An arginine in a helix of the bacterial small ribosomal subunit protein bS18 sits at the heart of this binding site, where the CDR3 loop of a 120-residue nanobody meets it with both backbone and side chains. More basic residues surround it, and a valine and a leucine form a hydrophobic patch at the end of the helix.

The target sequence: MREFEGEGRGFGGSERGGRRRAKSLPADQFIDYKDAEFLKKFVTEQGRMLPQRLTGASAMQQREIKRAVRRARVLGLLP

The starting nanobody: DVQLVESGGGLVQAGGSLRLSCAASGFTFSNSLMFWGRQAPGKGREWVSGINPDGSHTAYASSVKGRFTISRDNAKNTLYLQMNNLKPEDTALYYCAKLDDNDPDLPDYWGQGTQVTVSS

Folding the sequences together gives this model.
Amino acid sequence: MREFEGEGRGFGGSERGGRRRAKSLPADQFIDYKDAEFLKKFVTEQGRMLPQRLTGASAMQQREIKRAVRRARVLGLLP
Amino acid sequence: DVQLVESGGGLVQAGGSLRLSCAASGFTFSNSLMFWGRQAPGKGREWVSGINPDGSHTAYASSVKGRFTISRDNAKNTLYLQMNNLKPEDTALYYCAKLDDNDPDLPDYWGQGTQVTVSS
């Protein structure tokens, strides 16, 4: 396990910081606006784009996912 | 500067037809994803139909599917919406829109809209 949750231990040194991290996307991950099942992993149930800290994407990848999601919506592939 | 100018709206009786046009300028139209939206009084803006750059893929909201047809003429930089079998609930201000692909953090571009009013 290793979420570092959990305690009211301060971050004094240490601590606790919250070790909740999204798994990183591979650097060469192909991002395809036509792949609705892949893109659904990056939006909430309400259809909002997840913030970068939750997607595990690089800044460049995050922009490409956002672009793909917007394209998919215009073309009716995502709600 | 991106400009989108809608035309072709008007007053029509239920069951009738209208064809909307959107004249586009200030960008490479043939490379752009385009769509139509509408806003009825007292309601939020609703996506109606979208089309990819070469026109090979189109999509429609369920409320208009089978009645509306989106098309584009890339040689004339014009987007169209053919609306058949119009119903009073289609009454709305209709907007032409361009997806901004360069910066996904910026809003899409919208025209001023053309009014469609369907009387019963």

All structures and binding outcomes here are computed, not measured. Residues are numbered sequentially along each chain, not by an antibody scheme. Each mutant is made from, and ranked against, the best design so far, called the working design.

## Threonine at 52

Does p.Asn52Thr leave binding unchanged? No, predicted binding goes down. In CDR2, Asn52 rests against target Leu75, whereas the threonine mutant cannot be placed reliably on the target. A shorter, branched side chain may fit this spot less well. The starting nanobody remains the working design.

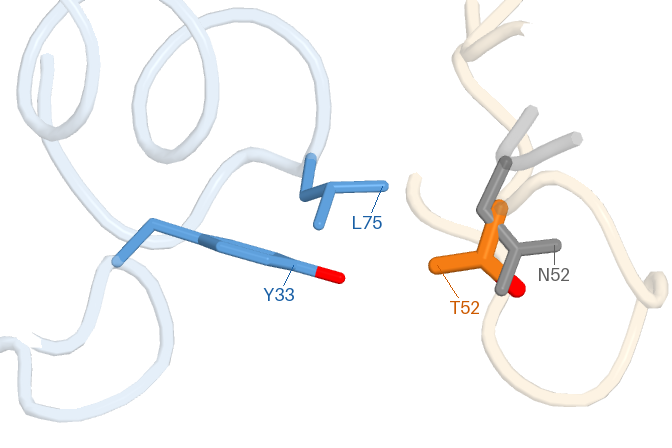
The p.Asn52Thr replacement, with the old side chain in gray, the new one in orange, and target Tyr33 and Leu75 in blue. These views use one predicted model apiece and draw its polar contacts as dashes; only those that persist from model to model count as bonds in the text.

## Asparagine at 100

What's the verdict on p.Asp100Asn? Favourable: predicted binding improves, and the replacement is carried forward. Asp100 in CDR3 makes a backbone hydrogen bond to target Arg70, the central arginine, while Asn100 only grazes it. The contacts do not explain the gain.

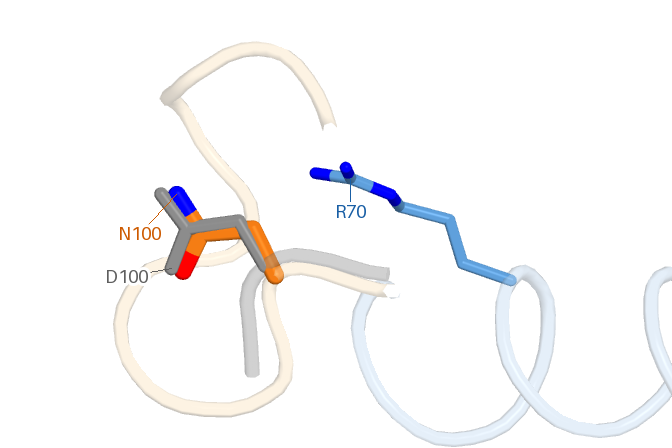
The p.Asp100Asn replacement beside target Arg70.

## Positions 35 and 50

Is p.Phe35Arg + p.Gly50Ser likely to strengthen binding? No, it is predicted to weaken it greatly. Framework Phe35 lies against target Val74, which Gly50 of CDR2 just reaches, and the mutant has no dependable bound structure. A positive charge probably suits neither the valine nor its basic surroundings, but the two replacements cannot be judged separately.

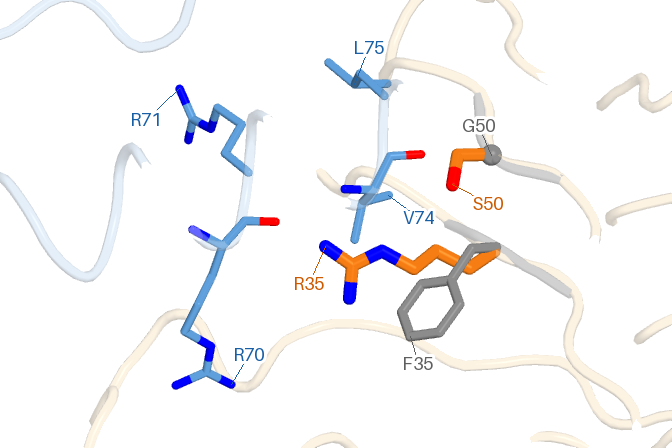
The p.Phe35Arg + p.Gly50Ser mutant laid onto the working design's pose, with target Arg70, Arg71, Val74 and Leu75.

## Aspartate at 102

Judge the p.Asn102Asp mutant: does binding drop? No, it holds about steady in the prediction. Asn102 in CDR3 skims target Arg63 and Arg67, and Asp102 makes a backbone hydrogen bond to Arg67. The added charge forms no salt bridge, which may be why it brings little. Asn102 stays.

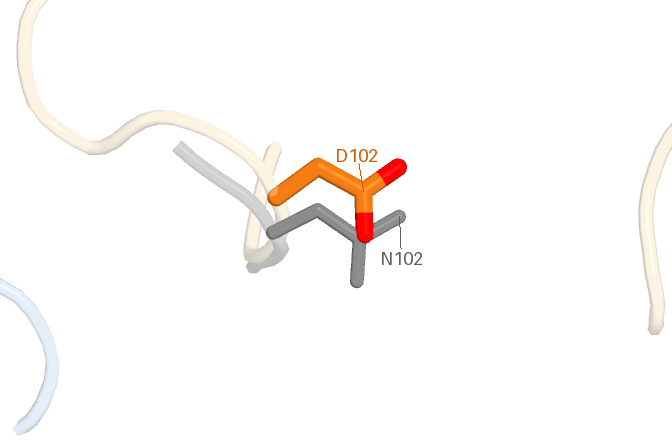
The p.Asn102Asp replacement, with no target residue close enough to be drawn.

## Valine at 59

Does p.Ala59Val enhance binding? No, it sharply reduces predicted binding. The methyl group of Ala59 in CDR2 sits against target Leu75, and with valine the binding mode becomes uncertain. Both side chains are hydrophobic, so the likely difficulty is a lack of room for the larger one.

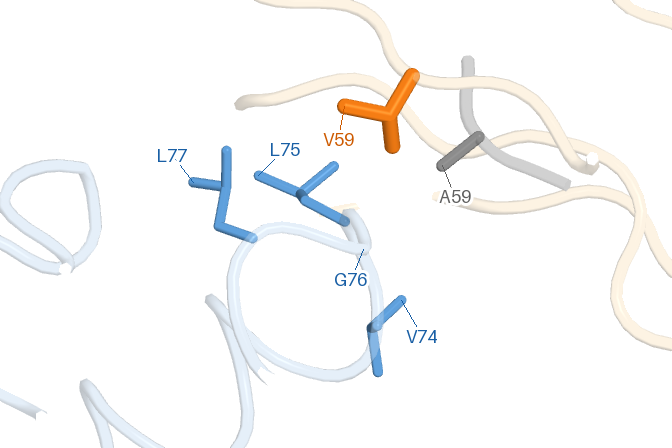
The p.Ala59Val replacement near target Val74, Leu75, Gly76 and Leu77.

## Positions 33 and 50

Does p.Leu33Lys + p.Gly50Leu tend to improve or spoil binding? It is predicted to spoil it badly. Leu33 in CDR1 covers target Arg71, Val74 and Leu75, and binder Gly50 lies at the edge of that valine. No convincing complex emerges for the mutant. Lysine may be repelled by Arg71, leucine may crowd Val74, or both.

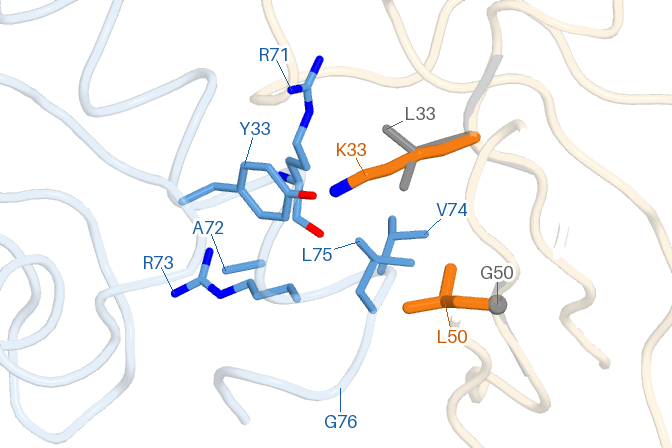
The p.Leu33Lys + p.Gly50Leu mutant laid onto the working design's pose, with target Tyr33 and Arg71 through Gly76.

## Asparagine at 105

Does p.Asp105Asn leave binding unchanged? Yes, predicted binding is about the same. Asp105 in CDR3 forms salt bridges with target Arg63 and Lys66, while Asn105 hydrogen-bonds to Lys66. A neutral polar partner seems sufficient here, perhaps because neighbouring acids already offset the target's charge. The working design keeps Asp105.

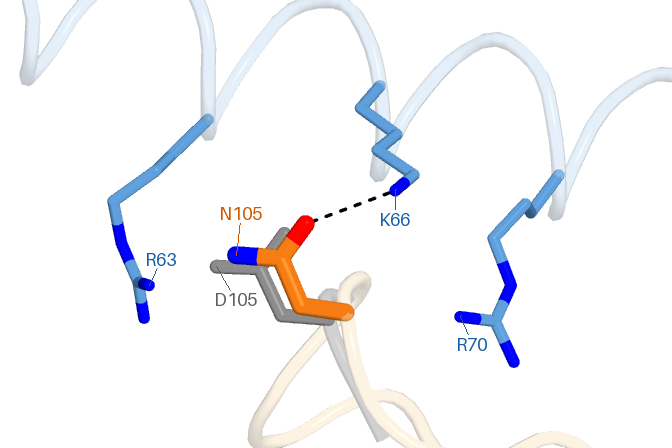
The p.Asp105Asn replacement with target Arg63, Lys66 and Arg70.

## Serine at 52

What's the verdict on p.Asn52Ser? Unfavourable, with much weaker binding predicted. Where binder Asn52 leans on target Leu75, the shorter serine hardly reaches it. Together with the threonine result, this suggests that a short hydroxyl side chain cannot stand in for the amide.

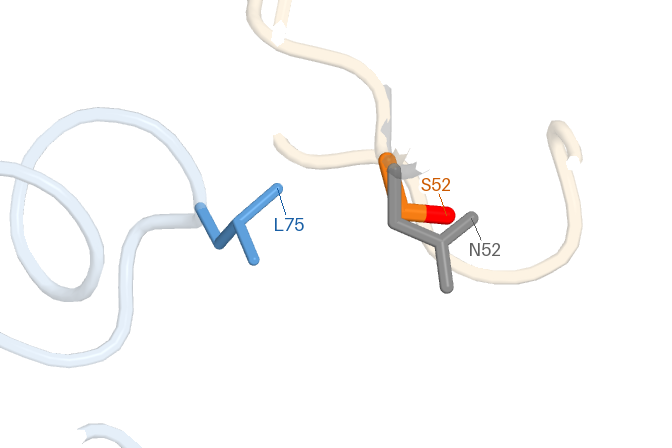
The p.Asn52Ser replacement beside target Leu75.

## Glutamine at 101

Is p.Asp101Gln likely to strengthen binding? No, a large loss is expected. Asp101 in CDR3 nestles against target Arg67 and Arg71, with a backbone hydrogen bond to the first and a salt bridge to the second. The glutamine mutant finds no reliable placement. Being longer and uncharged, glutamine may fit poorly between the arginines.

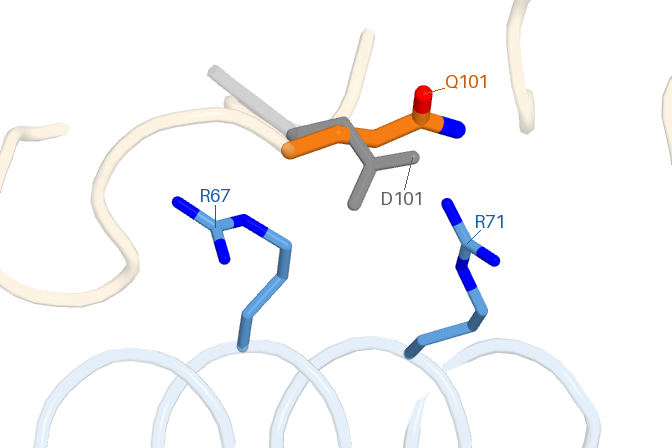
The p.Asp101Gln mutant laid onto the working design's pose, with target Arg67 and Arg71.

## Glutamine at 100

Judge the p.Asn100Gln mutant: does binding drop? No, predicted binding climbs, and the working design now carries Gln100. Both amides make only glancing contact with target Arg70, so the contacts leave this gain unexplained too. An effect on the shape of CDR3 is one possibility.

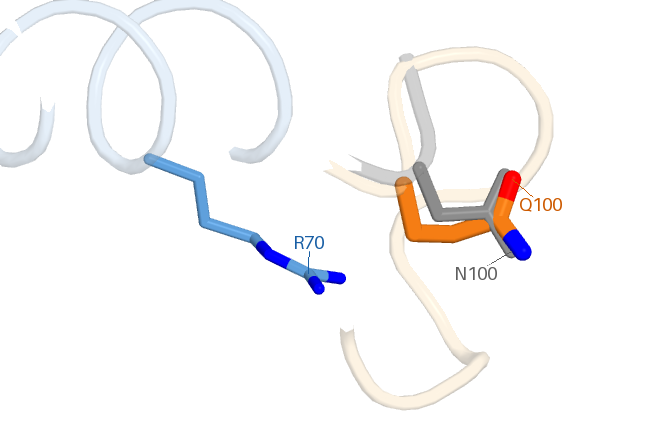
The p.Asn100Gln replacement beside target Arg70.

## Tryptophan at 104

Does p.Pro104Trp enhance binding? No, it greatly reduces modelled binding. Pro104 in CDR3 tucks against target Arg63, Lys66 and Arg67, with backbone hydrogen bonds to Lys66 and Arg70. With tryptophan, no trustworthy arrangement is found. Proline's compact ring restricts the backbone and may hold the loop against the helix as a bulky aromatic cannot.

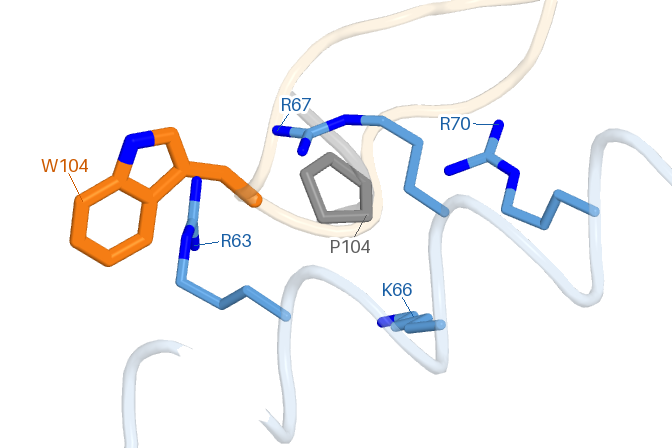
The p.Pro104Trp mutant laid onto the working design's pose, with target Arg63, Lys66, Arg67 and Arg70.

## Glutamate at 108

Does p.Asp108Glu tend to improve or spoil binding? In the prediction, it spoils it. Both acids form a salt bridge from CDR3 to target Arg70, and the mutant even gains packing between binder Asp101 and target Arg67. The contacts do not account for the loss, although the longer side chain may meet Arg70 less comfortably.

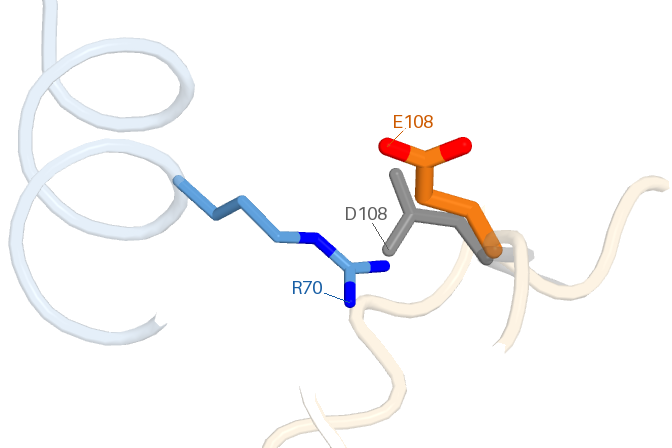
The p.Asp108Glu replacement beside target Arg70.

## Glutamine at 108

Does p.Asp108Gln leave binding unchanged? No, predicted binding falls steeply. Glutamine cannot reproduce the salt bridge between binder Asp108 and target Arg70, and the complex becomes uncertain. Glutamate has about the same length and costs less, which suggests that the negative charge itself matters here.

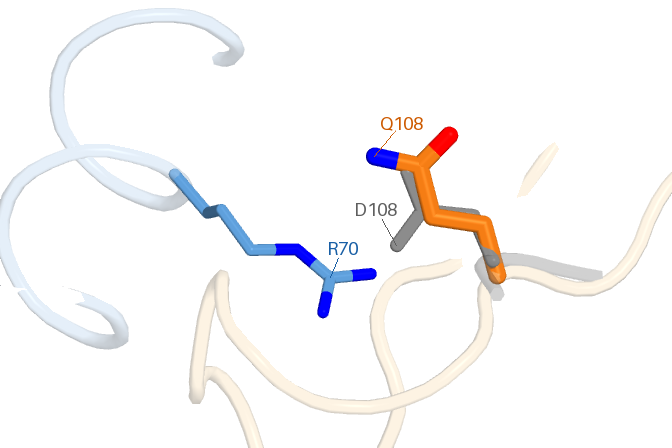
The p.Asp108Gln mutant laid onto the working design's pose, with target Arg70.

## Lysine at 101

What's the verdict on p.Asp101Lys? Unfavourable, with far weaker computed binding. In the current working design, Asp101 shows only its backbone hydrogen bond to target Arg67, and the lysine mutant has no reliable pose. Repulsion from the nearby arginines is plausible, but neutral glutamine also fares badly, so losing aspartate may be enough.

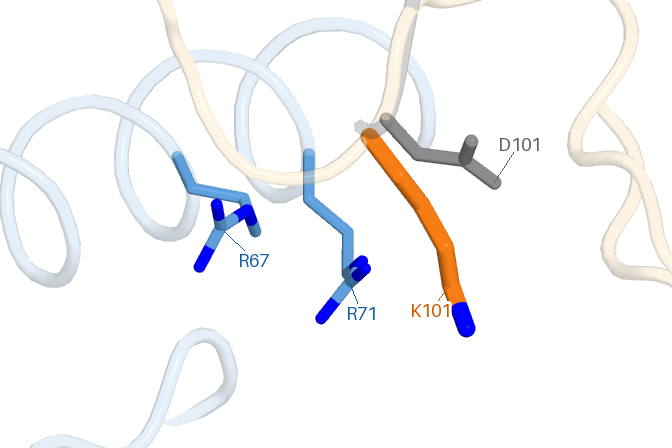
The p.Asp101Lys mutant laid onto the working design's pose, with target Arg67 and Arg71.

## Tryptophan at 52

Is p.Asn52Trp likely to strengthen binding? No, it is predicted to weaken it severely. Binder Asn52 now only brushes target Leu75, while tryptophan presses against both Leu75 and target Lys34. The added contact does not explain the loss, though so large a ring may be awkward to accommodate.

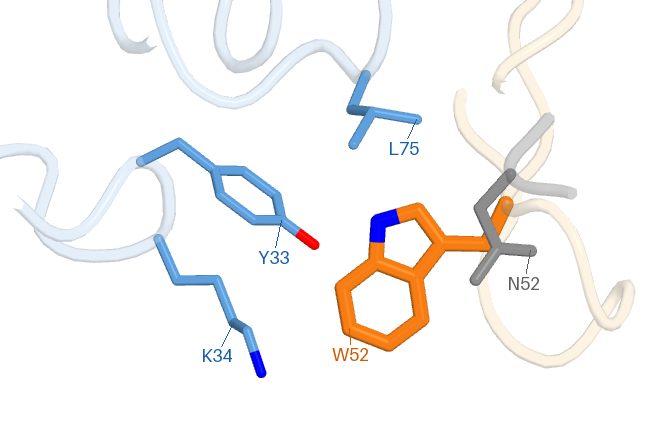
The p.Asn52Trp replacement with target Tyr33, Lys34 and Leu75.

## Glycine at 101

Does p.Asp101Gly enhance binding? No, predicted binding is much reduced. Glycine could in principle keep the backbone hydrogen bond that binder Asp101 makes to target Arg67, yet the mutant cannot be positioned with confidence. Glutamine, lysine and glycine all fare poorly, suggesting that aspartate's charge or shape supports the loop here.

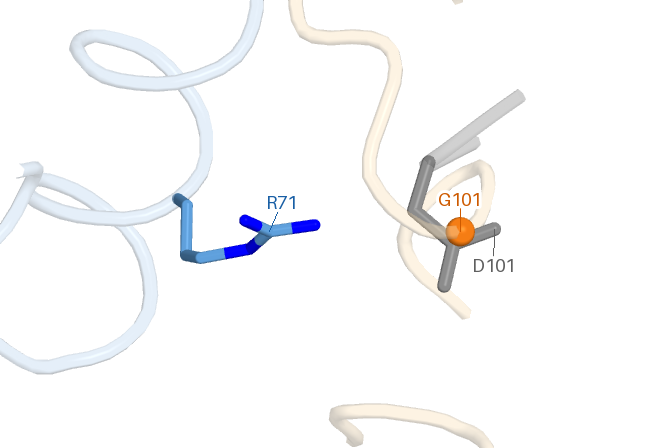
The p.Asp101Gly mutant laid onto the working design's pose, with target Arg71.

## Positions 99 and 103

Does p.Leu99Thr + p.Asp103Glu tend to improve or spoil binding? It is expected to spoil it severely. In CDR3, Leu99 lies across target Arg70, Arg71 and Val74, and Asp103 forms a salt bridge with target Arg63. The mutant's binding mode is unresolved. Threonine offers less hydrophobic surface and glutamate shifts the charge outward, but neither effect is isolated.

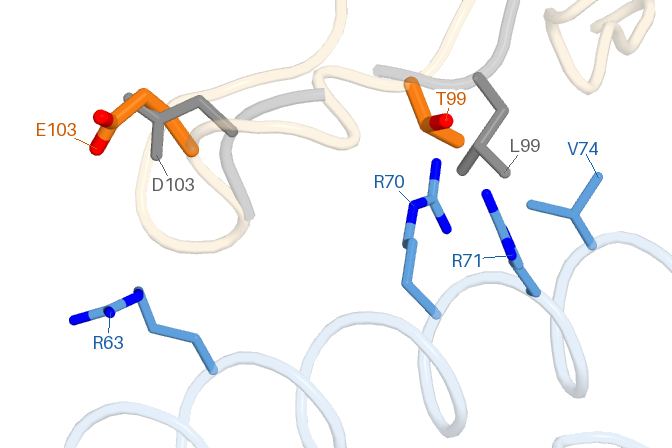
The p.Leu99Thr + p.Asp103Glu replacements with target Arg63, Arg70, Arg71 and Val74.

## Positions 104 and 106

Would p.Pro104Tyr + p.Leu106Glu improve or spoil binding? It spoils predicted binding by a wide margin. Binder Pro104 and Leu106 both make backbone hydrogen bonds to target Arg70, which their replacements scarcely reach, and the proline's contacts with target Arg63, Lys66 and Arg67 disappear. Binder Gln100 gains a backbone hydrogen bond to Arg70, while framework Trp47 loses its packing against target Gly76. The result echoes tryptophan at 104, although Glu106 may share the responsibility.

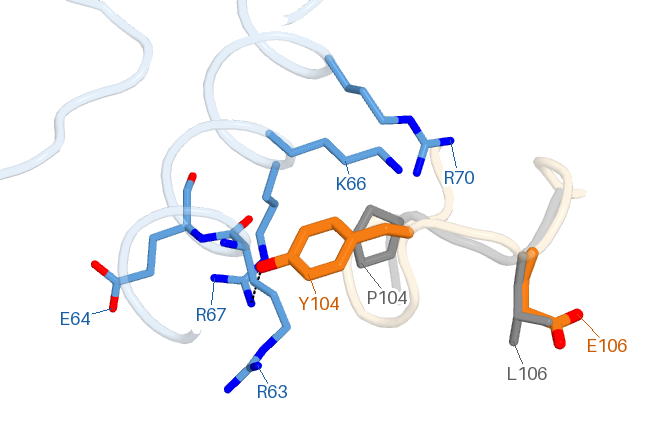
The p.Pro104Tyr + p.Leu106Glu replacements, with the working design laid onto the mutant's pose, near target Arg63, Glu64, Lys66, Arg67 and Arg70.

## Positions 33 and 52

Does p.Leu33Val + p.Asn52Glu leave binding unchanged? No, predicted binding goes up, and both replacements are kept. Binder Val33 preserves the leucine's contacts with target Arg71 and Leu75. Where Asn52 merely grazes Leu75, Glu52 lies against it and target Tyr33, hydrogen-bonds to that tyrosine and forms a salt bridge with Arg71. Meanwhile, binder Asp101 loses its backbone hydrogen bond to target Arg67.

Glutamate combines reach with negative charge, as threonine, serine and tryptophan do not. That is a plausible source of the gain, but neither replacement is tested alone.

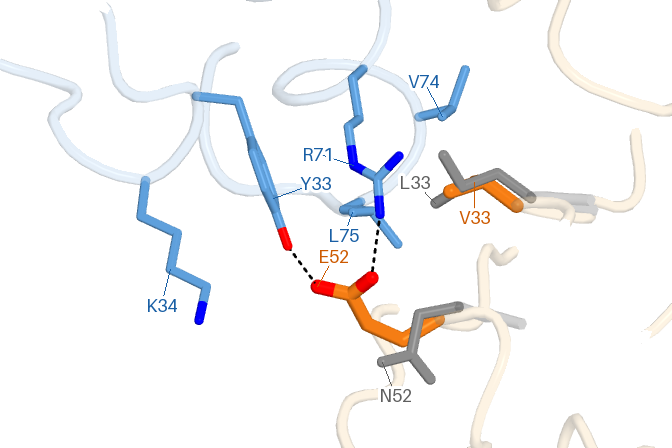
The p.Leu33Val + p.Asn52Glu replacements with target Tyr33, Lys34, Arg71, Val74 and Leu75.

## What the target asks of a binder

The highest-ranked design differs from the start by p.Leu33Val + p.Asn52Glu + p.Asp100Gln. Its interface is modelled with confidence, and its predicted binding is far better than that of the starting nanobody.

Its sequence: DVQLVESGGGLVQAGGSLRLSCAASGFTFSNSVMFWGRQAPGKGREWVSGIEPDGSHTAYASSVKGRFTISRDNAKNTLYLQMNNLKPEDTALYYCAKLQDNDPDLPDYWGQGTQVTVSS

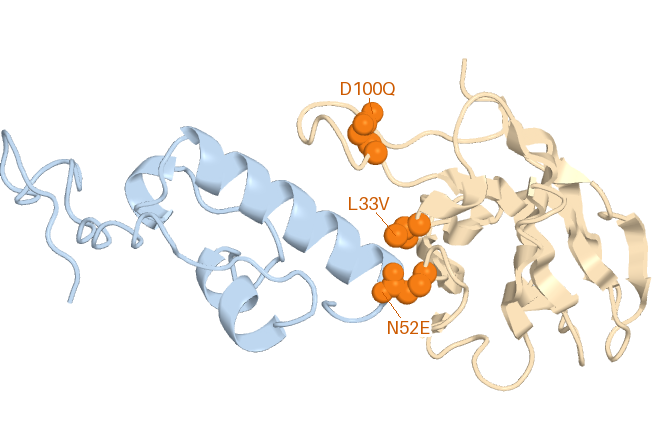
The whole final complex, with the target in pale blue, the binder in pale orange and the side chains that differ from the start as orange spheres.

Along the target's basic helix, the predictions favour a CDR3 with well-placed acids and a compact proline. Binder Asp108 pairs with target Arg70, which also takes backbone hydrogen bonds from Pro104 and Leu106, and binder Asp103 pairs with target Arg63. Aspartate is preferred at 101 over every alternative tried, even though it shows no contact in the best design. More negative charge is not always better: amide and acid perform alike at 102 and 105, and glutamine leads at 100.

Around target Val74 and Leu75, the predictions favour a close hydrophobic fit, supplied by binder Val33, Phe35, Trp47, His57, Ala59 and Leu99. Trp47 and His57 also hydrogen-bond to the target backbone. At the edge of this patch, glutamate at 52, in company with Val33, reaches target Tyr33 and Arg71.

The predictions argue against lengthening or neutralising binder Asp108, enlarging Ala59, placing a large aromatic at 104, or using serine, threonine or tryptophan at 52. On the less specific evidence of paired replacements, they also discourage positive charges at 33 or 35, a side chain at 50, threonine at 99 with glutamate at 103, and glutamate at 106.